Client: The target is a DUF6957 domain-containing protein from Pseudomonas.

Target sequence: MSDAINTVTGLLTHAGTPSEGFTGSMEDAVATVHGGQKPFCIVAEWRIIEVDVDEAFRQFLAQDGLSPQIVYASNVLFHSLNKRQRGDWVRTTFMKSFTHGLLFESVNTLYVLMGHGTQVRGTGEAVLSIGR

Starting antibody Fv: VH: EVQLQESGPSLVKPSQTLSLTCSVTGDALNSFFWSWIRKFPGNKLEYMGYIHDIGRAQYHPSLKSRISITRDTSKNQYYLQLNSVTTEDTATYYCASSGVGVWGAGTTVTVSS VL: DIVLTQSPATLSVTPGDSVSLSCRASQSVSNYLHWYQQKSHESPRLLIKYATTLASGIPSRFSGSGSGTDFTLSINSVETEDFGMYFCQQGYSFPLTFGGGTKLEIK

This is the structural model for those sequences.
Amino acid sequence: MSDAINTVTGLLTHAGTPSEGFTGSMEDAVATVHGGQKPFCIVAEWRIIEVDVDEAFRQFLAQDGLSPQIVYASNVLFHSLNKRQRGDWVRTTFMKSFTHGLLFESVNTLYVLMGHGTQVRGTGEAVLSIGR
Amino acid sequence: EVQLQESGPSLVKPSQTLSLTCSVTGDALNSFFWSWIRKFPGNKLEYMGYIHDIGRAQYHPSLKSRISITRDTSKNQYYLQLNSVTTEDTATYYCASSGVGVWGAGTTVTVSS
Amino acid sequence: DIVLTQSPATLSVTPGDSVSLSCRASQSVSNYLHWYQQKSHESPRLLIKYATTLASGIPSRFSGSGSGTDFTLSINSVETEDFGMYFCQQGYSFPLTFGGGTKLEIK
């Protein structure tokens, strides 16, 4: 097990573990999530971050069907409610589900992870400092 | 930087409700968990409970019948409400950002007739 | 509830001494054990997280060891600013709990 990355620079630049997302077109990605009940956001240049939390907090999240992963993406391609512009960055809330390695669900939003990305492990402090 | 500051009354009468506010100031920073902790005379610390960023709270079992922790994200504020206080609730009350070890300055509350 | 027992209750030392403070959990907390320092009229300050990891900005004379039920905070060559209270806190199981503290005082 590697130590959690404790700086924003490290979180965003460490090589990480390669992870494959959705390889279809933008139109295919939209078709996959369009018509559902939940807003969606299509992102590129993403990382899945496993966030270090105390076990008691992990158990608390689990009671709500959540786990301590988030996505950081530096390139939003589309947001179904226009809450983000193309080229914006995003940091999600905790993961509710992760389907087929490419559809990351938070409480309020579905994220389609386009193309190549990575996985890393980070401290809560580092994650909360992203965008500062 | 992010700063936390507790505010509320310093004196509360027995049987009343203690209400405290934790204000987050400086750059906006969302914590994953916000906690209320109190320190009794004699240096005993008690973790009272915490609230998740989705609005769910968990409370110490001994306080569950009379405690409420809530938030107002539009104001960057978190609240503690403790009902039916007694002199045993006299303590210094802290809010804290769980997991990162940042605590407010604390506010001393005395419960006395 | 997981009870954390700290010993000794008070530790009197001369600056320059090296000391160890003990925290024992009533059941395993794995590595979810944190150490805090609280000086008079100050808020607690995180020293060690996850049993062994030095928190940001904390001098290297502080170190932590242990896992499971037995944990130690060590201060190599105590400095005058180190006097005060030291608490352990477990994050393994709710309710989260603190130890009763060790007072580090000048001899």

Consultant: All structures and mutation effects here are inferred from computer predictions of the interface, not measured.

Client: Numbering each chain sequentially, what does light G91V do?

Consultant: It is predicted to impair binding severely. In CDR-L3, G91 makes backbone hydrogen bonds with target E55 and A56; with valine, no reliable complex emerges. Such a close approach probably leaves little room for a branched side chain.

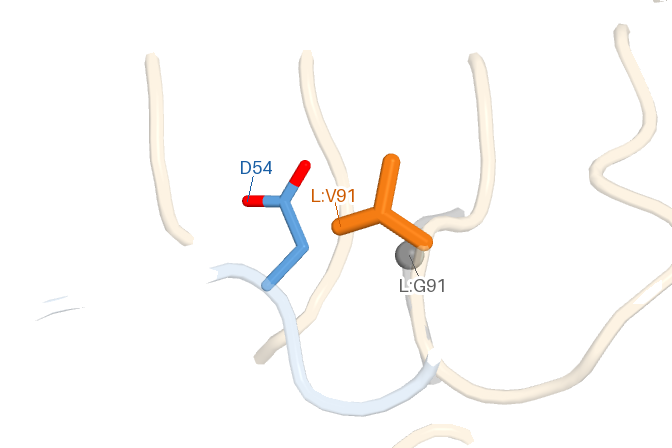
Light G91V beside target D54, with the old side chain gray, the new one orange and target residues blue. In every panel, a dashed line is a polar contact in that particular model; the text goes by what most predictions agree on, which may be fewer bonds.

Client: What about heavy Y50K?

Consultant: It ranks far lower. This CDR-H2 tyrosine rests against target F57 and F60, whereas the lysine variant has no dependable placement. A charge is probably a poor partner for those nonpolar rings.

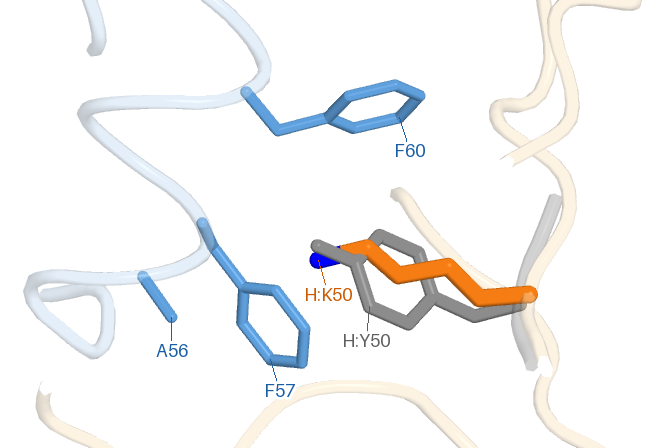
Heavy Y50K laid onto the earlier pose, near target A56, F57 and F60.

Client: And light Y32R, in CDR-L1?

Consultant: The calculation strongly disfavors it. The tyrosine lies against target D54 and E55, so arginine might seem a natural match, yet the docking becomes uncertain. Opposite charge apparently cannot replace the ring's packing.

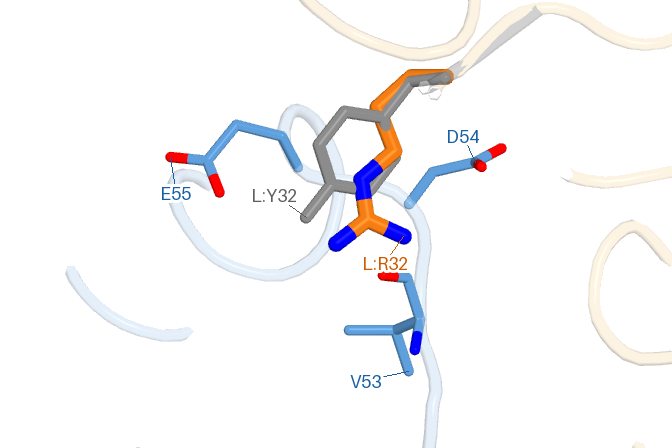
Light Y32R laid onto the earlier pose, near target V53, D54 and E55.

Client: How does light Y32D compare?

Consultant: It also scores far below the parent sequence, with no trustworthy pose. Aspartate would bring negative charge to an acidic stretch. Since both charges fare badly, losing the tyrosine is the likely common cause.

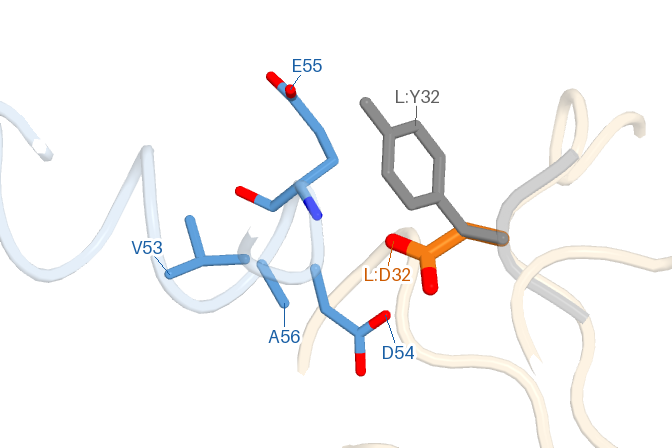
Light Y32D laid onto the earlier pose, near target V53 through A56.

Client: What happens with heavy S31Y?

Consultant: Predicted affinity rises. The CDR-H1 serine only grazes target L128, while tyrosine reaches the target loop at R91, T92 and T93, plausibly filling unused space. Neighboring heavy F32 also trades target V127 for V53. S31Y joins the parent sequence.

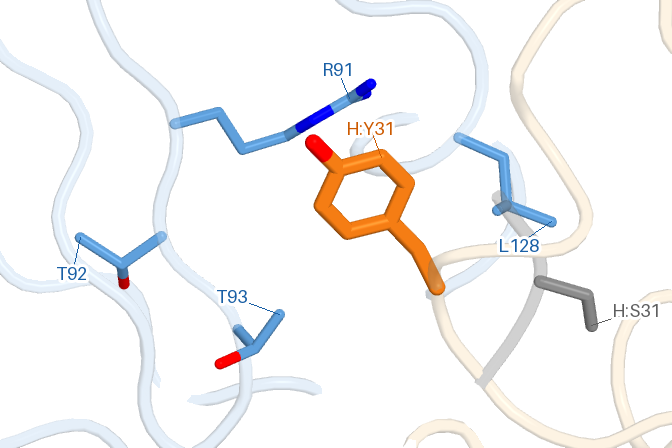
Heavy S31Y, with the old binder laid onto the new pose, near target R91, T92, T93 and L128.

Client: What about heavy F33L + light Y32D + light F94Y?

Consultant: That candidate ranks far lower. Beforehand, heavy F33 contacts target F57, F60, L61 and F94, light Y32 meets target D54 and E55, and light F94 brushes target A56. Afterward, no pose is credible. Y32D was damaging alone and could account for this, so the other mutations cannot be judged.

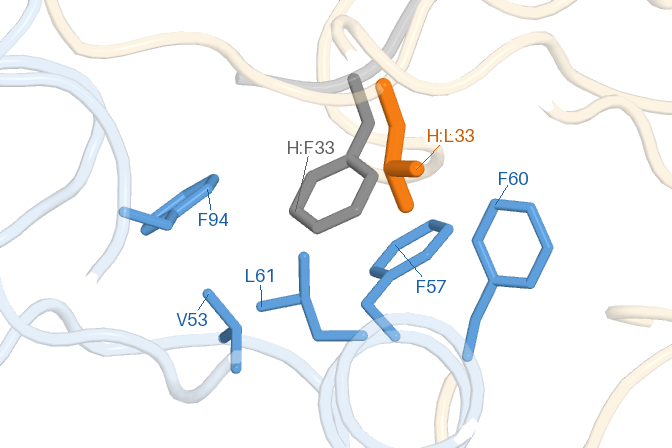
Heavy F33L laid onto the earlier pose, near target V53, F57, F60, L61 and F94.

Client: And heavy D53Q?

Consultant: It is predicted to improve binding. At this CDR-H2 position, both residues sit against target T93 and F94, but glutamine adds a hydrogen bond to the F94 backbone. Its longer, neutral side chain can donate such a bond, which may explain the gain. Nearby, heavy H52 picks up target D64, and heavy I54 loses target L66. D53Q is carried forward.

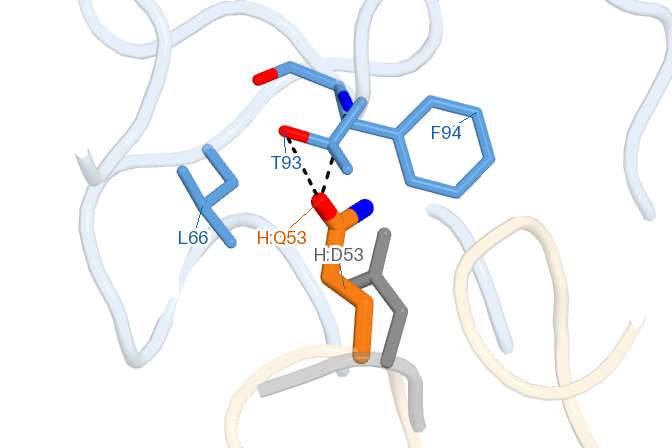
Heavy D53Q near target L66, T93 and F94.

Client: How does heavy V100R fare?

Consultant: Predicted affinity falls sharply. The CDR-H3 valine nestles against target G124, E125 and L128, and with arginine the complex is no longer placed reliably. Despite the nearby glutamate, this spot seems suited to something compact and nonpolar.

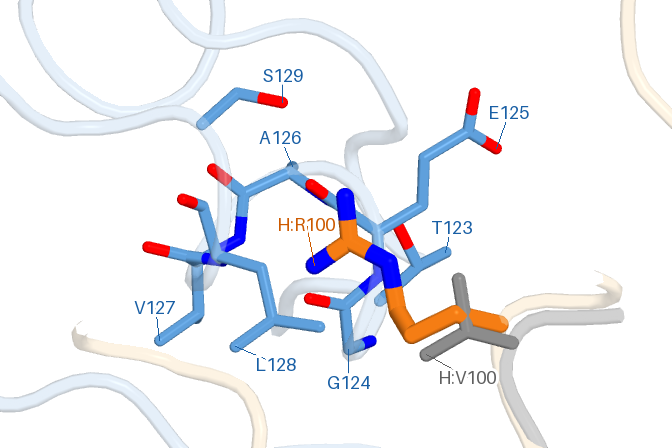
Heavy V100R laid onto the earlier pose, near target T123 through S129.

Client: What does light S93G do?

Consultant: It scores far below the parent sequence. The serine only skims target A56, and glycine makes no consistent contact. The pose shifts, separating heavy H52 from target D64 and heavy V100 from target L128. Serine's own contact hardly explains so large an effect; glycine may loosen CDR-L3.

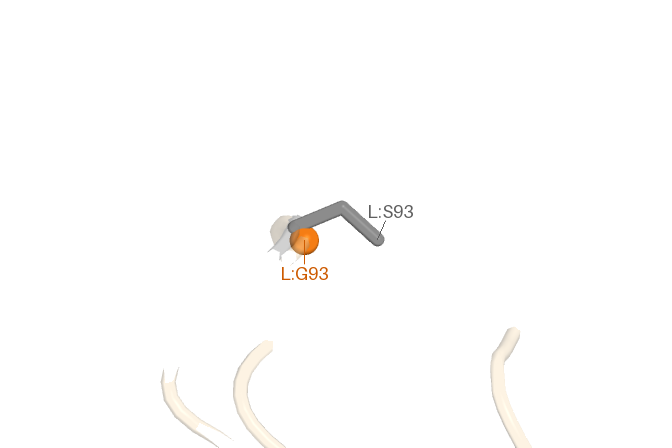
Light S93G, with the old binder laid onto the new pose and no target residue close enough to draw.

Client: What about heavy Y31R?

Consultant: It ranks lower. Arginine contacts target R91 and hydrogen-bonds to its backbone, but gives up the tyrosine's packing on T92 and T93 and brings two positive charges together. Those costs probably outweigh the new bond and an added contact between heavy F32 and target F94.

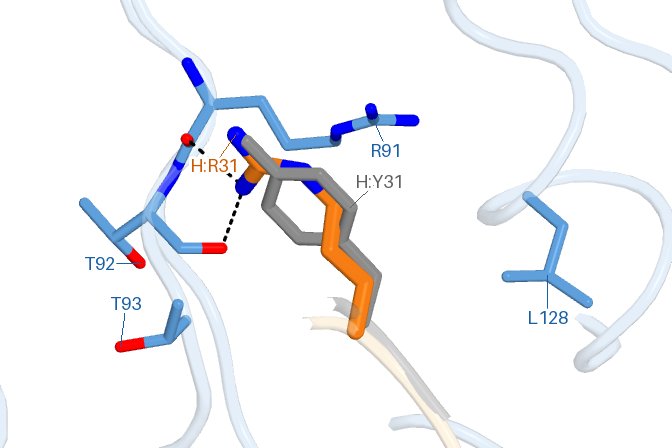
Heavy Y31R near target R91, T92, T93 and L128.

Client: And heavy Y31W?

Consultant: Predicted affinity is essentially unchanged. Tryptophan covers the same target residues, R91 through T93, suggesting that either ring serves. Heavy F32 gains target V51 and F94, heavy I54 regains target L66, and heavy H52 loses target D64, with no net benefit. The parent sequence keeps tyrosine.

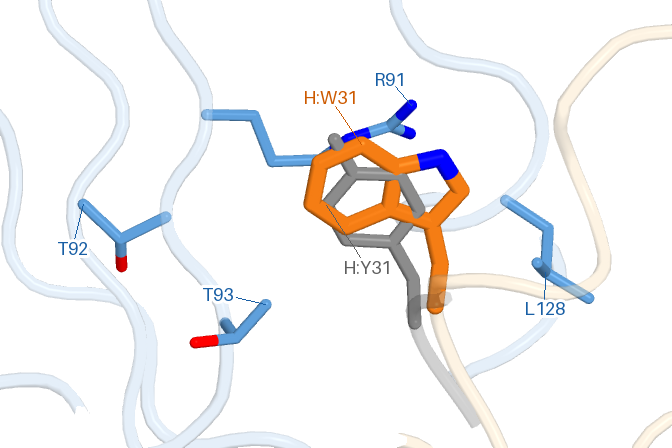
Heavy Y31W near target R91, T92, T93 and L128.

Client: What happens with heavy F32W?

Consultant: The calculation favors it. Tryptophan retains the phenylalanine's contacts with target V53, G124 and L128 and extends to V51 and F94. The larger ring likely fills this hydrophobic patch more completely, although heavy H52 no longer packs against target D64. F32W enters the parent sequence.

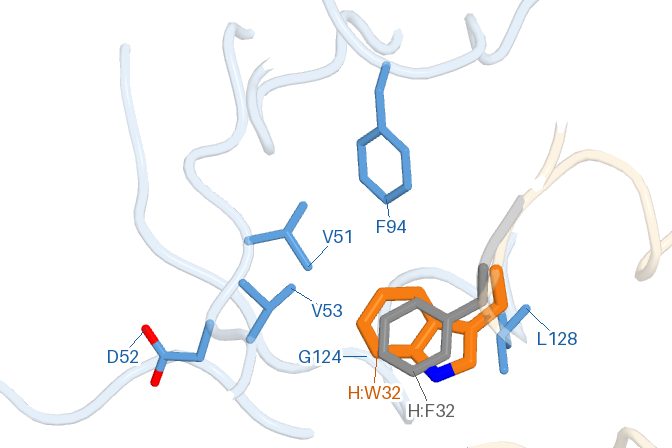
Heavy F32W near target V51, D52, V53, F94, G124 and L128.

Client: How about heavy Q58N?

Consultant: It is predicted to impair binding greatly. This CDR-H2 glutamine leans on target F60, and asparagine leaves the pose unresolved. Being a methylene shorter, it may not reach the ring, though that alone hardly explains the size of the drop.

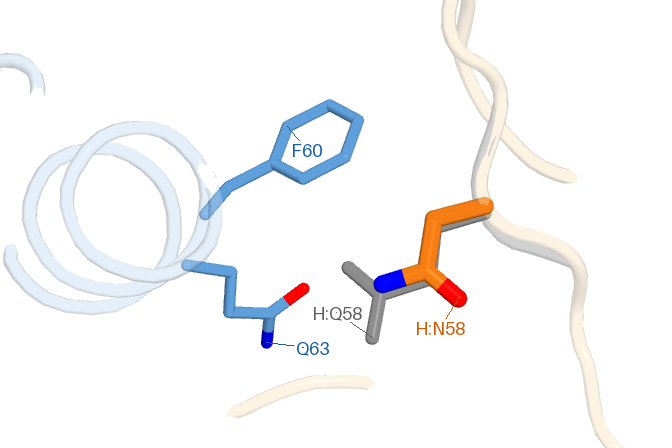
Heavy Q58N laid onto the earlier pose, near target F60 and Q63.

Client: And heavy F33I + heavy H52S + heavy Q53Y?

Consultant: This candidate scores above the parent sequence and replaces it. I33 keeps target F57, F60 and L61 but lets go of V53 and F94. S52 still touches target F60, without histidine's L61 contact or hydrogen bond to D64. Y53 preserves the packing on target T93 and F94 and the backbone hydrogen bond, and adds L66.

Meanwhile, heavy R56 gains hydrogen bonds to target Q63 and the F60 backbone, and heavy I54 loses target V107. The smaller side chains may let their neighbors settle closer, but no single mutation can take the credit.

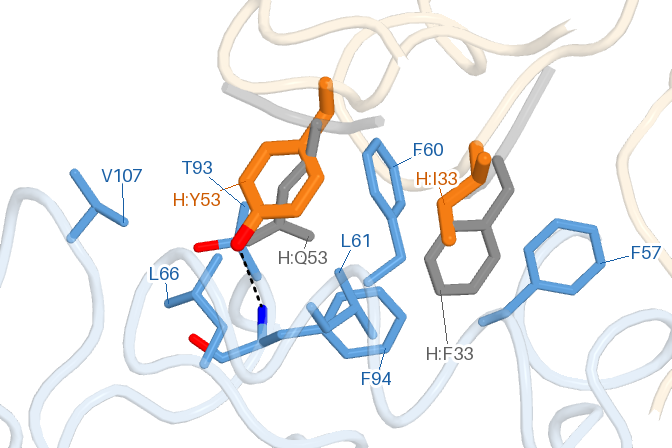
Heavy F33I and Q53Y near target F57, F60, L61, L66, T93, F94 and V107.

Client: What does heavy Y50I do?

Consultant: It ranks about level. Isoleucine packs against target F57 and F60 as tyrosine does. Given the lysine result, nonpolar surface seems to matter more here than aromaticity. Heavy Y31 gains target L128 and light Y50 gains target D54, while heavy W32 loses target V53 and heavy I54 loses target L66. Tyrosine stays.

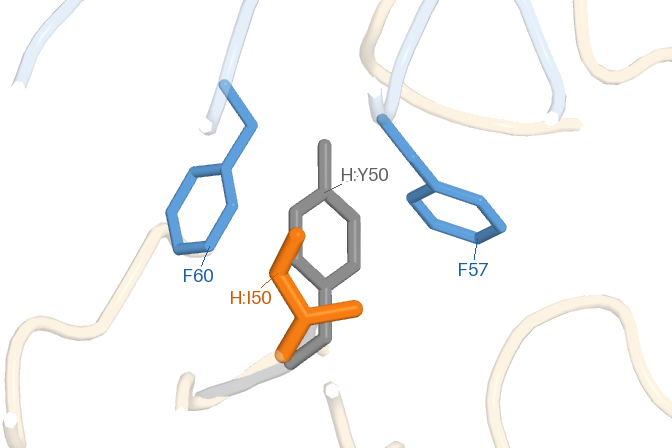
Heavy Y50I near target F57 and F60.

Client: Which design is best overall?

Consultant: The one carrying heavy S31Y + F32W + F33I + H52S + D53Y, with the light chain unchanged. It ranks far above the start, and its interface is predicted with confidence.

Final sequence: VH: EVQLQESGPSLVKPSQTLSLTCSVTGDALNYWIWSWIRKFPGNKLEYMGYISYIGRAQYHPSLKSRISITRDTSKNQYYLQLNSVTTEDTATYYCASSGVGVWGAGTTVTVSS VL: DIVLTQSPATLSVTPGDSVSLSCRASQSVSNYLHWYQQKSHESPRLLIKYATTLASGIPSRFSGSGSGTDFTLSINSVETEDFGMYFCQQGYSFPLTFGGGTKLEIK

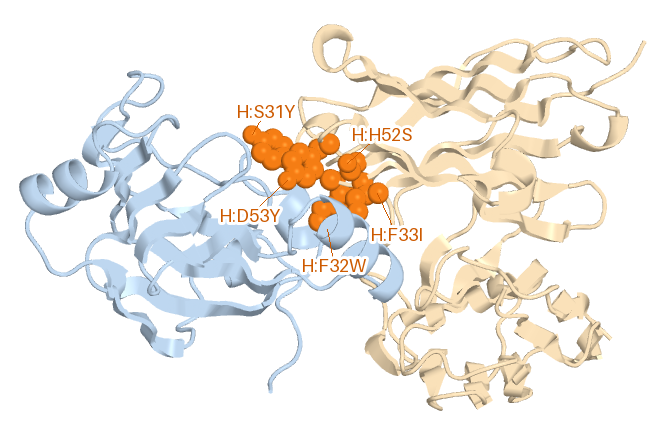
The final complex, with the target pale blue, the binder pale orange and side chains that differ from the start as orange spheres.

Client: So what does this target want from a binder?

Consultant: The predictions favor nonpolar cover for target F57, F60 and L61, supplied by heavy I33 and by tyrosine or isoleucine at heavy 50, with Q58 alongside. They favor tyrosine or tryptophan at heavy 31 against the target's R91 loop, and tryptophan at heavy 32 against target V51, V53, F94 and L128. Heavy 53 appears to suit a side chain that both packs on target F94 and donates a hydrogen bond to its backbone. Heavy R56 and D27 add modelled salt bridges with target D64 and R132, respectively, though neither is varied here.

They also favor keeping compact heavy V100 against target G124 and L128, light Y32 against target D54 and E55, and light G91 and S93 in the loop that pairs with the target backbone. Avoid bulk at light 91, glycine at light 93 and shortening heavy Q58. Above all, be wary of replacing packing with charge: every such swap here lowers predicted affinity, even beside an oppositely charged target residue.